User: The target is a SinR family protein from the Rhizobium/Agrobacterium group.

Target sequence: MTKYFSIATEGMTAAEEKTLAEAWRSYGWWHGIANFWLLRDHTEKMTAASIRDTIRSVAPTARVMVLDVEPATWAGSSLNQANREWLKSYWPPEGK

Starting binder: MSAVERLGEYLLKAIKKLPEVSPEAFQIPKFVRESGSDEELPEAWAFVNAVMQGDKKEAEKIAEKLMKLAKEYEAEKKAAQ

Reply: All structures and effects here are computed rather than measured, with each outcome drawn from comparing predicted interfaces.

User: What do the binder edits K30L and M52Q do in the first round?

Reply: They are predicted to weaken binding. Neither the start nor this variant docks convincingly, so contacts cannot say why. The start remains the current lead.

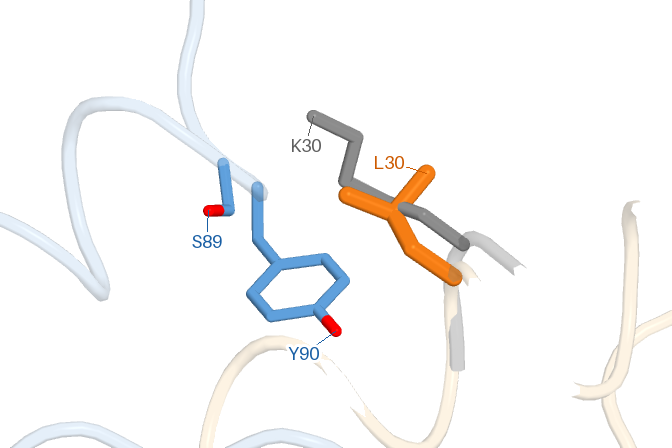
K30L near target S89 and Y90, with the old side chain gray, the new one orange and target residues blue. The close-ups each come from a single predicted structure, whose polar contacts are dashed; the description keeps to bonds found in a majority of the models.

User: What about Q27E?

Reply: Predicted affinity is essentially unchanged. The glutamate in helix 2 only grazes target Y90, and the edit is not kept.

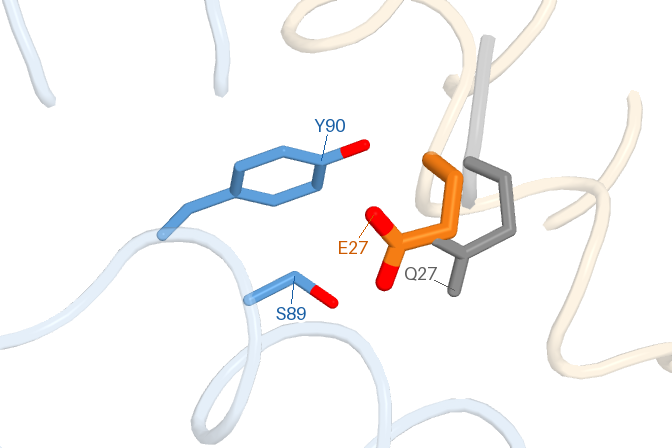
Q27E with target S89 and Y90.

User: And V21I with N49F?

Reply: This pair is inferior by the score. The loop and helix 3 both gain hydrophobic bulk, but there is no reliable binding mode to interpret. Both edits are dropped.

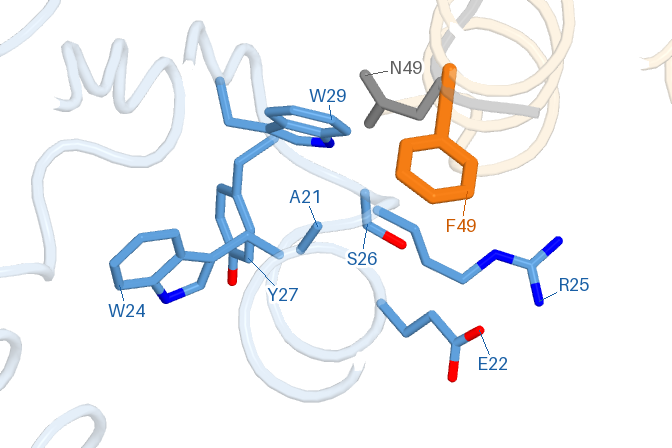
N49F with target residues including R25, Y27 and W29.

User: How do W45Q and K71E fare?

Reply: Predicted affinity increases, and this becomes the current lead. The binder now has a credible placement, with Q45 in helix 3 lying against target S26 and Y27 and hydrogen bonding to Y90. E71 in helix 4 makes no lasting contact, though the two edits' effects cannot be separated.

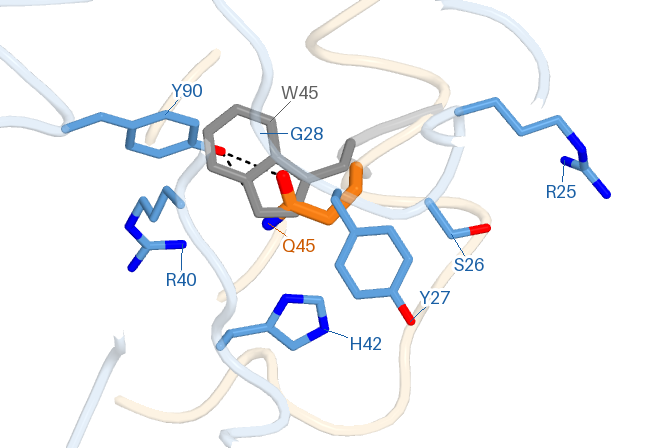
W45Q with target residues including S26, Y27 and Y90.

User: What happens with F31S?

Reply: It is predicted to impair binding severely, and is discarded. F31 has no consistent target contact, yet with serine the docking becomes uncertain. The ring may support helix 2 within the binder's own fold.

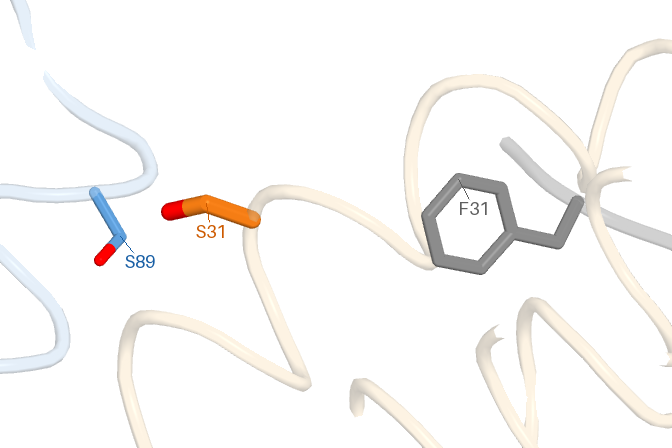
F31S overlaid on the earlier design's pose, with target S89.

User: And P42G?

Reply: It is predicted to strengthen binding and joins the current lead. Like proline, glycine only brushes target S26, but its neighbors engage: binder L41 meets target H42, while binder E43 forms a salt bridge with target R25 and A46 rests against that arginine. Removing the rigid ring may let this end of helix 3 settle closer.

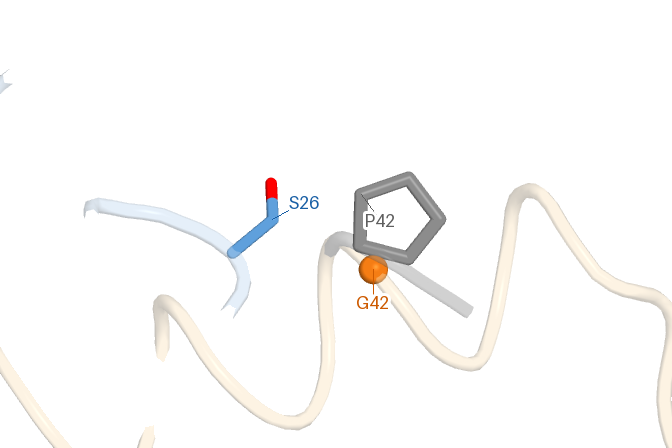
P42G with target S26.

User: What follows from K17R and A75K?

Reply: The variant is superior by the score, so both carry forward. These positions, in helices 1 and 4, have no stable target contact before or after. A salt bridge appears between binder R33 and target E94, suggesting an indirect effect.

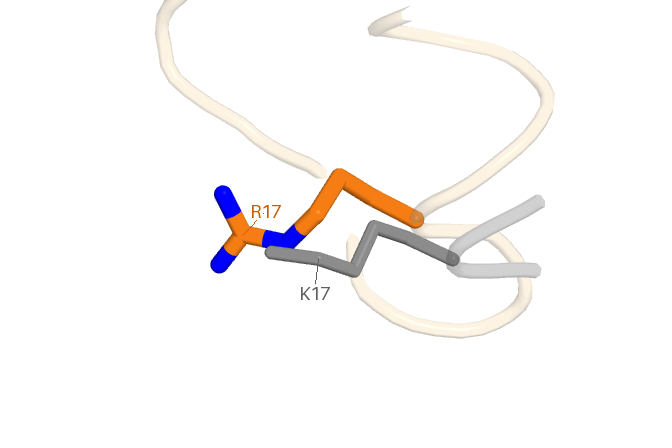
K17R, with no target residue close enough to draw.

User: How about P29I and N49L?

Reply: Predicted affinity decreases sharply, and neither is kept. Binder P29 only skims target Y90, but N49 hydrogen bonds to the backbone of target R25 and Y27 and leans on W29. Leucine's side chain cannot make those bonds, which may explain why the model no longer places the binder reliably, though P29I could contribute.

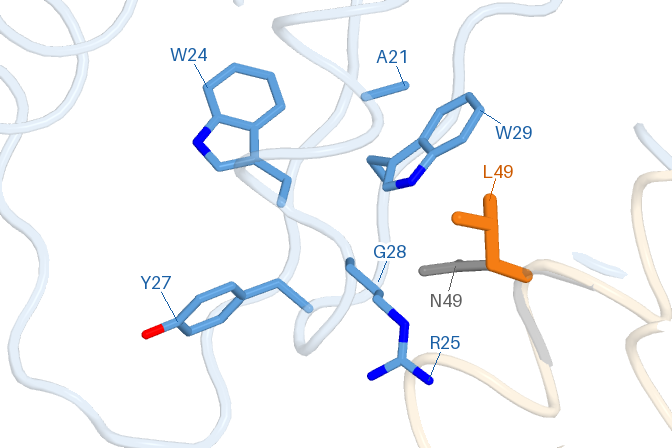
N49L overlaid on the earlier design's pose, with target residues including R25, Y27 and W29.

User: What does G42H do?

Reply: It is predicted to weaken binding greatly, so glycine stays. The slight touch on target S26 gives way to an uncertain docking. Since glycine outperforms both proline and histidine, room beside this target loop is probably limited.

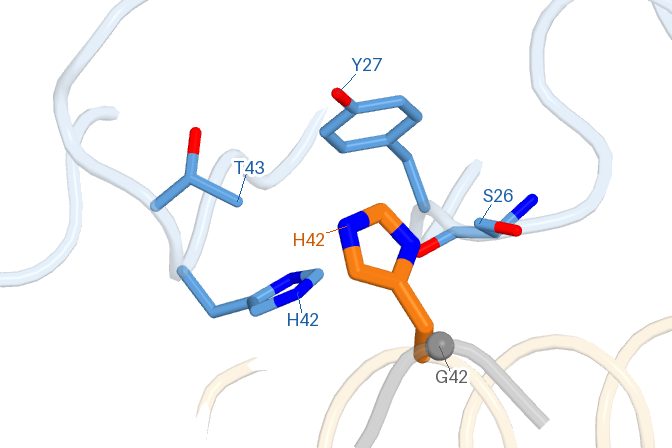
G42H overlaid on the earlier design's pose, with target S26, Y27, H42 and T43.

User: And V21S, A46W and Q53I together?

Reply: They are far inferior by the score and are set aside. In the current lead, V21 hydrogen bonds through its backbone to target Q81 and sits against A82 and E85, A46 lies on target R25, and Q53 grazes target W29. The variant has no dependable placement. Lost valine packing or crowding by tryptophan could be responsible, but no edit is isolated.

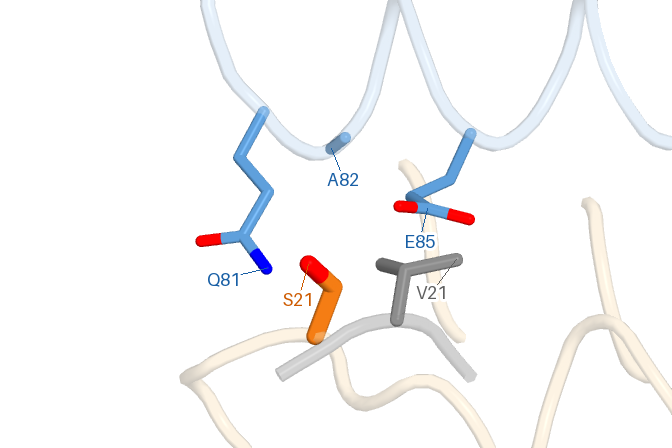
V21S with target Q81, A82 and E85.

User: What about K30F, Q45W and A80S?

Reply: They are predicted to improve binding, and all enter the current lead. F30 trades lysine's contact with target E94 for one with Y90. W45 gives up glutamine's hydrogen bond but spreads across target S26, Y27, G28, R40, H42 and Y90, while S80 stays off the interface.

Binder F26 also gains a backbone hydrogen bond to target Y90, and binder M52 and Q53 settle onto target N83 and W29, respectively. Binder V21 and P23 lose packing with target E85. Broader aromatic packing plausibly outweighs the losses. Tryptophan was also the starting residue at 45, so its value may depend on the other edits.

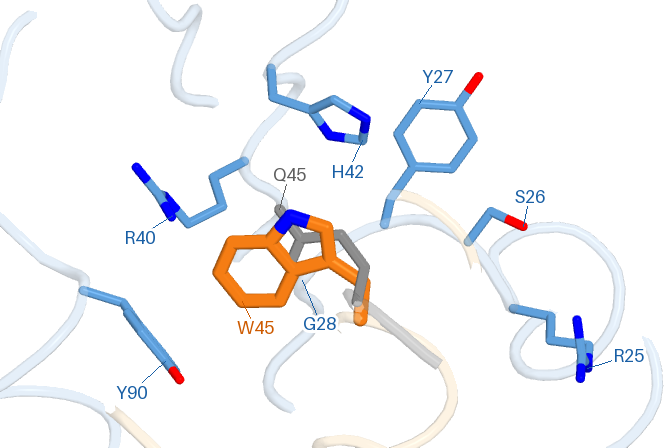
Q45W with target residues including Y27, R40, H42 and Y90.

User: How do Q27H, R33F and N49F fare?

Reply: Predicted affinity decreases steeply, with no convincing docking, so they are dropped. Binder Q27 only grazes target Y90, and R33 lies near the like-charged target R40, so neither looks like an anchor. Losing N49's hydrogen bonds to the target backbone is the likelier cause, although that edit never appears alone.

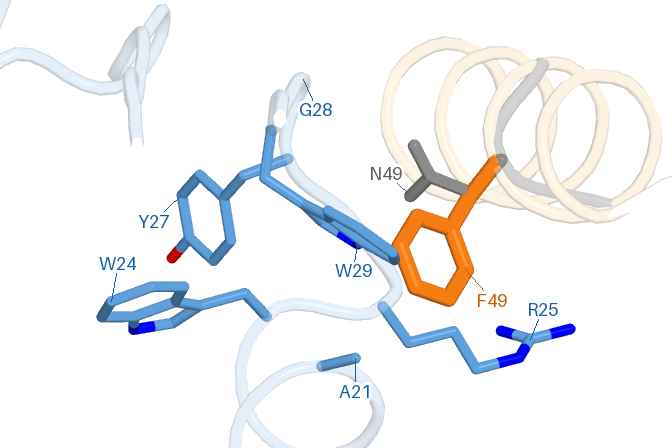
N49F overlaid on the earlier design's pose, with target residues including R25, Y27 and W29.

User: And A25M, R33K and E40M?

Reply: These are predicted to strengthen binding and give the new current lead. None of the new residues holds a target contact. Binder position 25 loses a faint touch on target Y90, and K33 avoids arginine's close approach to target R40. Reduced repulsion may help, but the credit is shared.

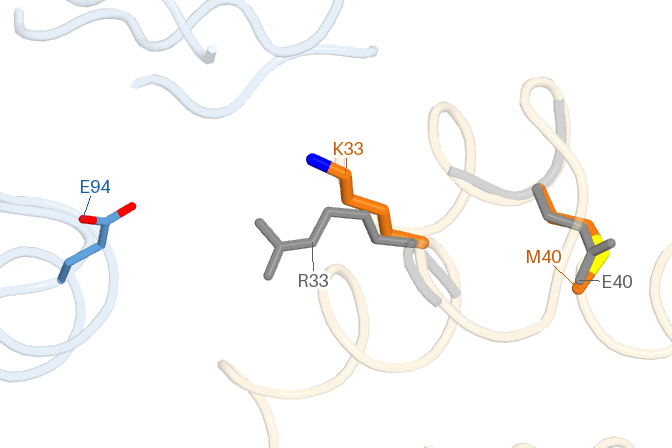
R33K and E40M with target E94.

User: What happens with M52A and Q53N?

Reply: The pair is predicted to impair binding heavily and is not kept. Binder M52 lies against target A82, N83 and W86, whereas alanine scarcely reaches A82. Asparagine likewise keeps only a trace of Q53's contact with target W29. Both side chains seem too short.

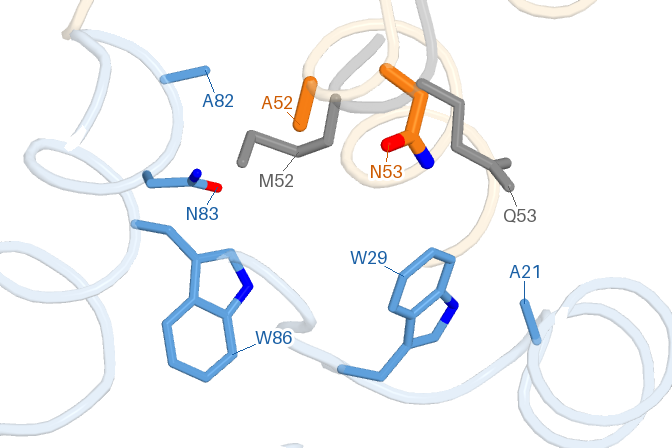
M52A and Q53N with target A21, W29, A82, N83 and W86.

User: What about E58A?

Reply: Predicted affinity holds about level, and the current lead stands. E58 in helix 4 has only a marginal contact with target R25, which alanine loses at little apparent cost.

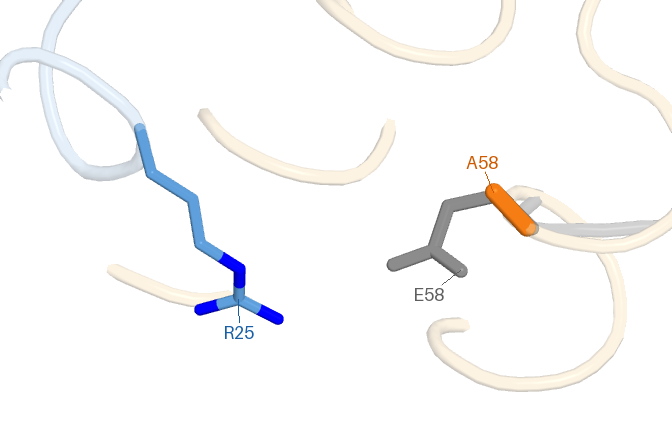
E58A with target R25.

User: And A46W with M52L?

Reply: They are predicted to weaken binding substantially, and both are discarded. W46 retains alanine's packing and backbone hydrogen bond with target R25. L52 keeps target A82 and W86 but misses N83, and binder N49 loses its bond to the R25 backbone. Bulk at 46 may disturb that bond, or branched leucine may fit less well than flexible methionine.

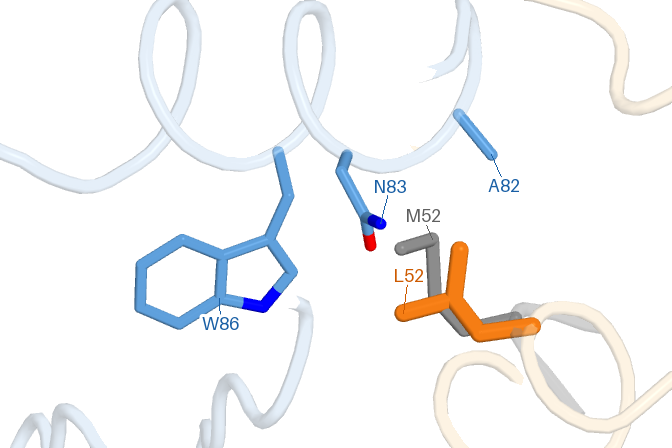
M52L with target A82, N83 and W86.

User: Which design comes out best, and what does this target want?

Reply: The design reached with A25M, R33K and E40M is far superior to the start by the score, with a confidently predicted interface.

Final binder: MSAVERLGEYLLKAIKRLPEVSPEMFQIPFFVKESGSDEMLGEAWAFVNAVMQGDKKEAEKIAEKLMKLAEEYEKEKKASQ

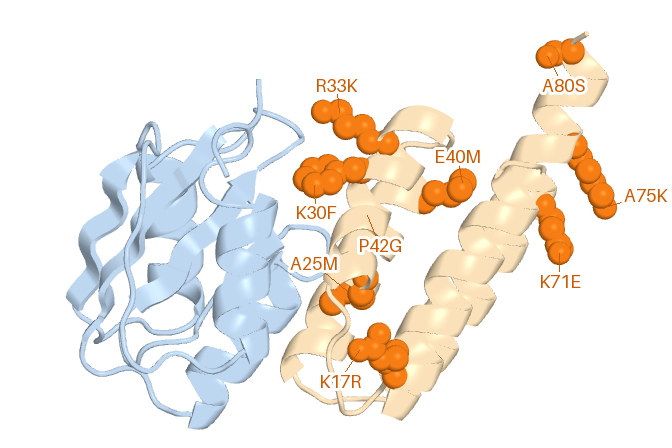
The final complex, with the target pale blue, the binder pale orange and side chains that differ from the start as orange spheres.

The predictions favor a binder whose helix 3 follows the target from R25 to W29. Acidic E43 pairs with target R25, small A46 lies against it with a backbone hydrogen bond, and the N49 amide bonds to the target backbone. W45 supplies a broad aromatic surface, L41 covers target H42, and glycine suits binder position 42.

Long side chains appear useful further along, with M52 reaching target A82, N83 and W86, and Q53 reaching target W29. In helix 2, aromatic F26 and F30 meet target Y90, with F26 also covering E85, W86 and S89. Binder V21 and P23 add small nonpolar contacts at target A82 and E85, respectively.

The predictions disfavor histidine at binder position 42 and serine in place of F31. With less certainty, because these edits come in groups, they also argue against hydrophobic replacements for N49, tryptophan at 46, shorter residues at 52 and 53, and arginine close to target R40.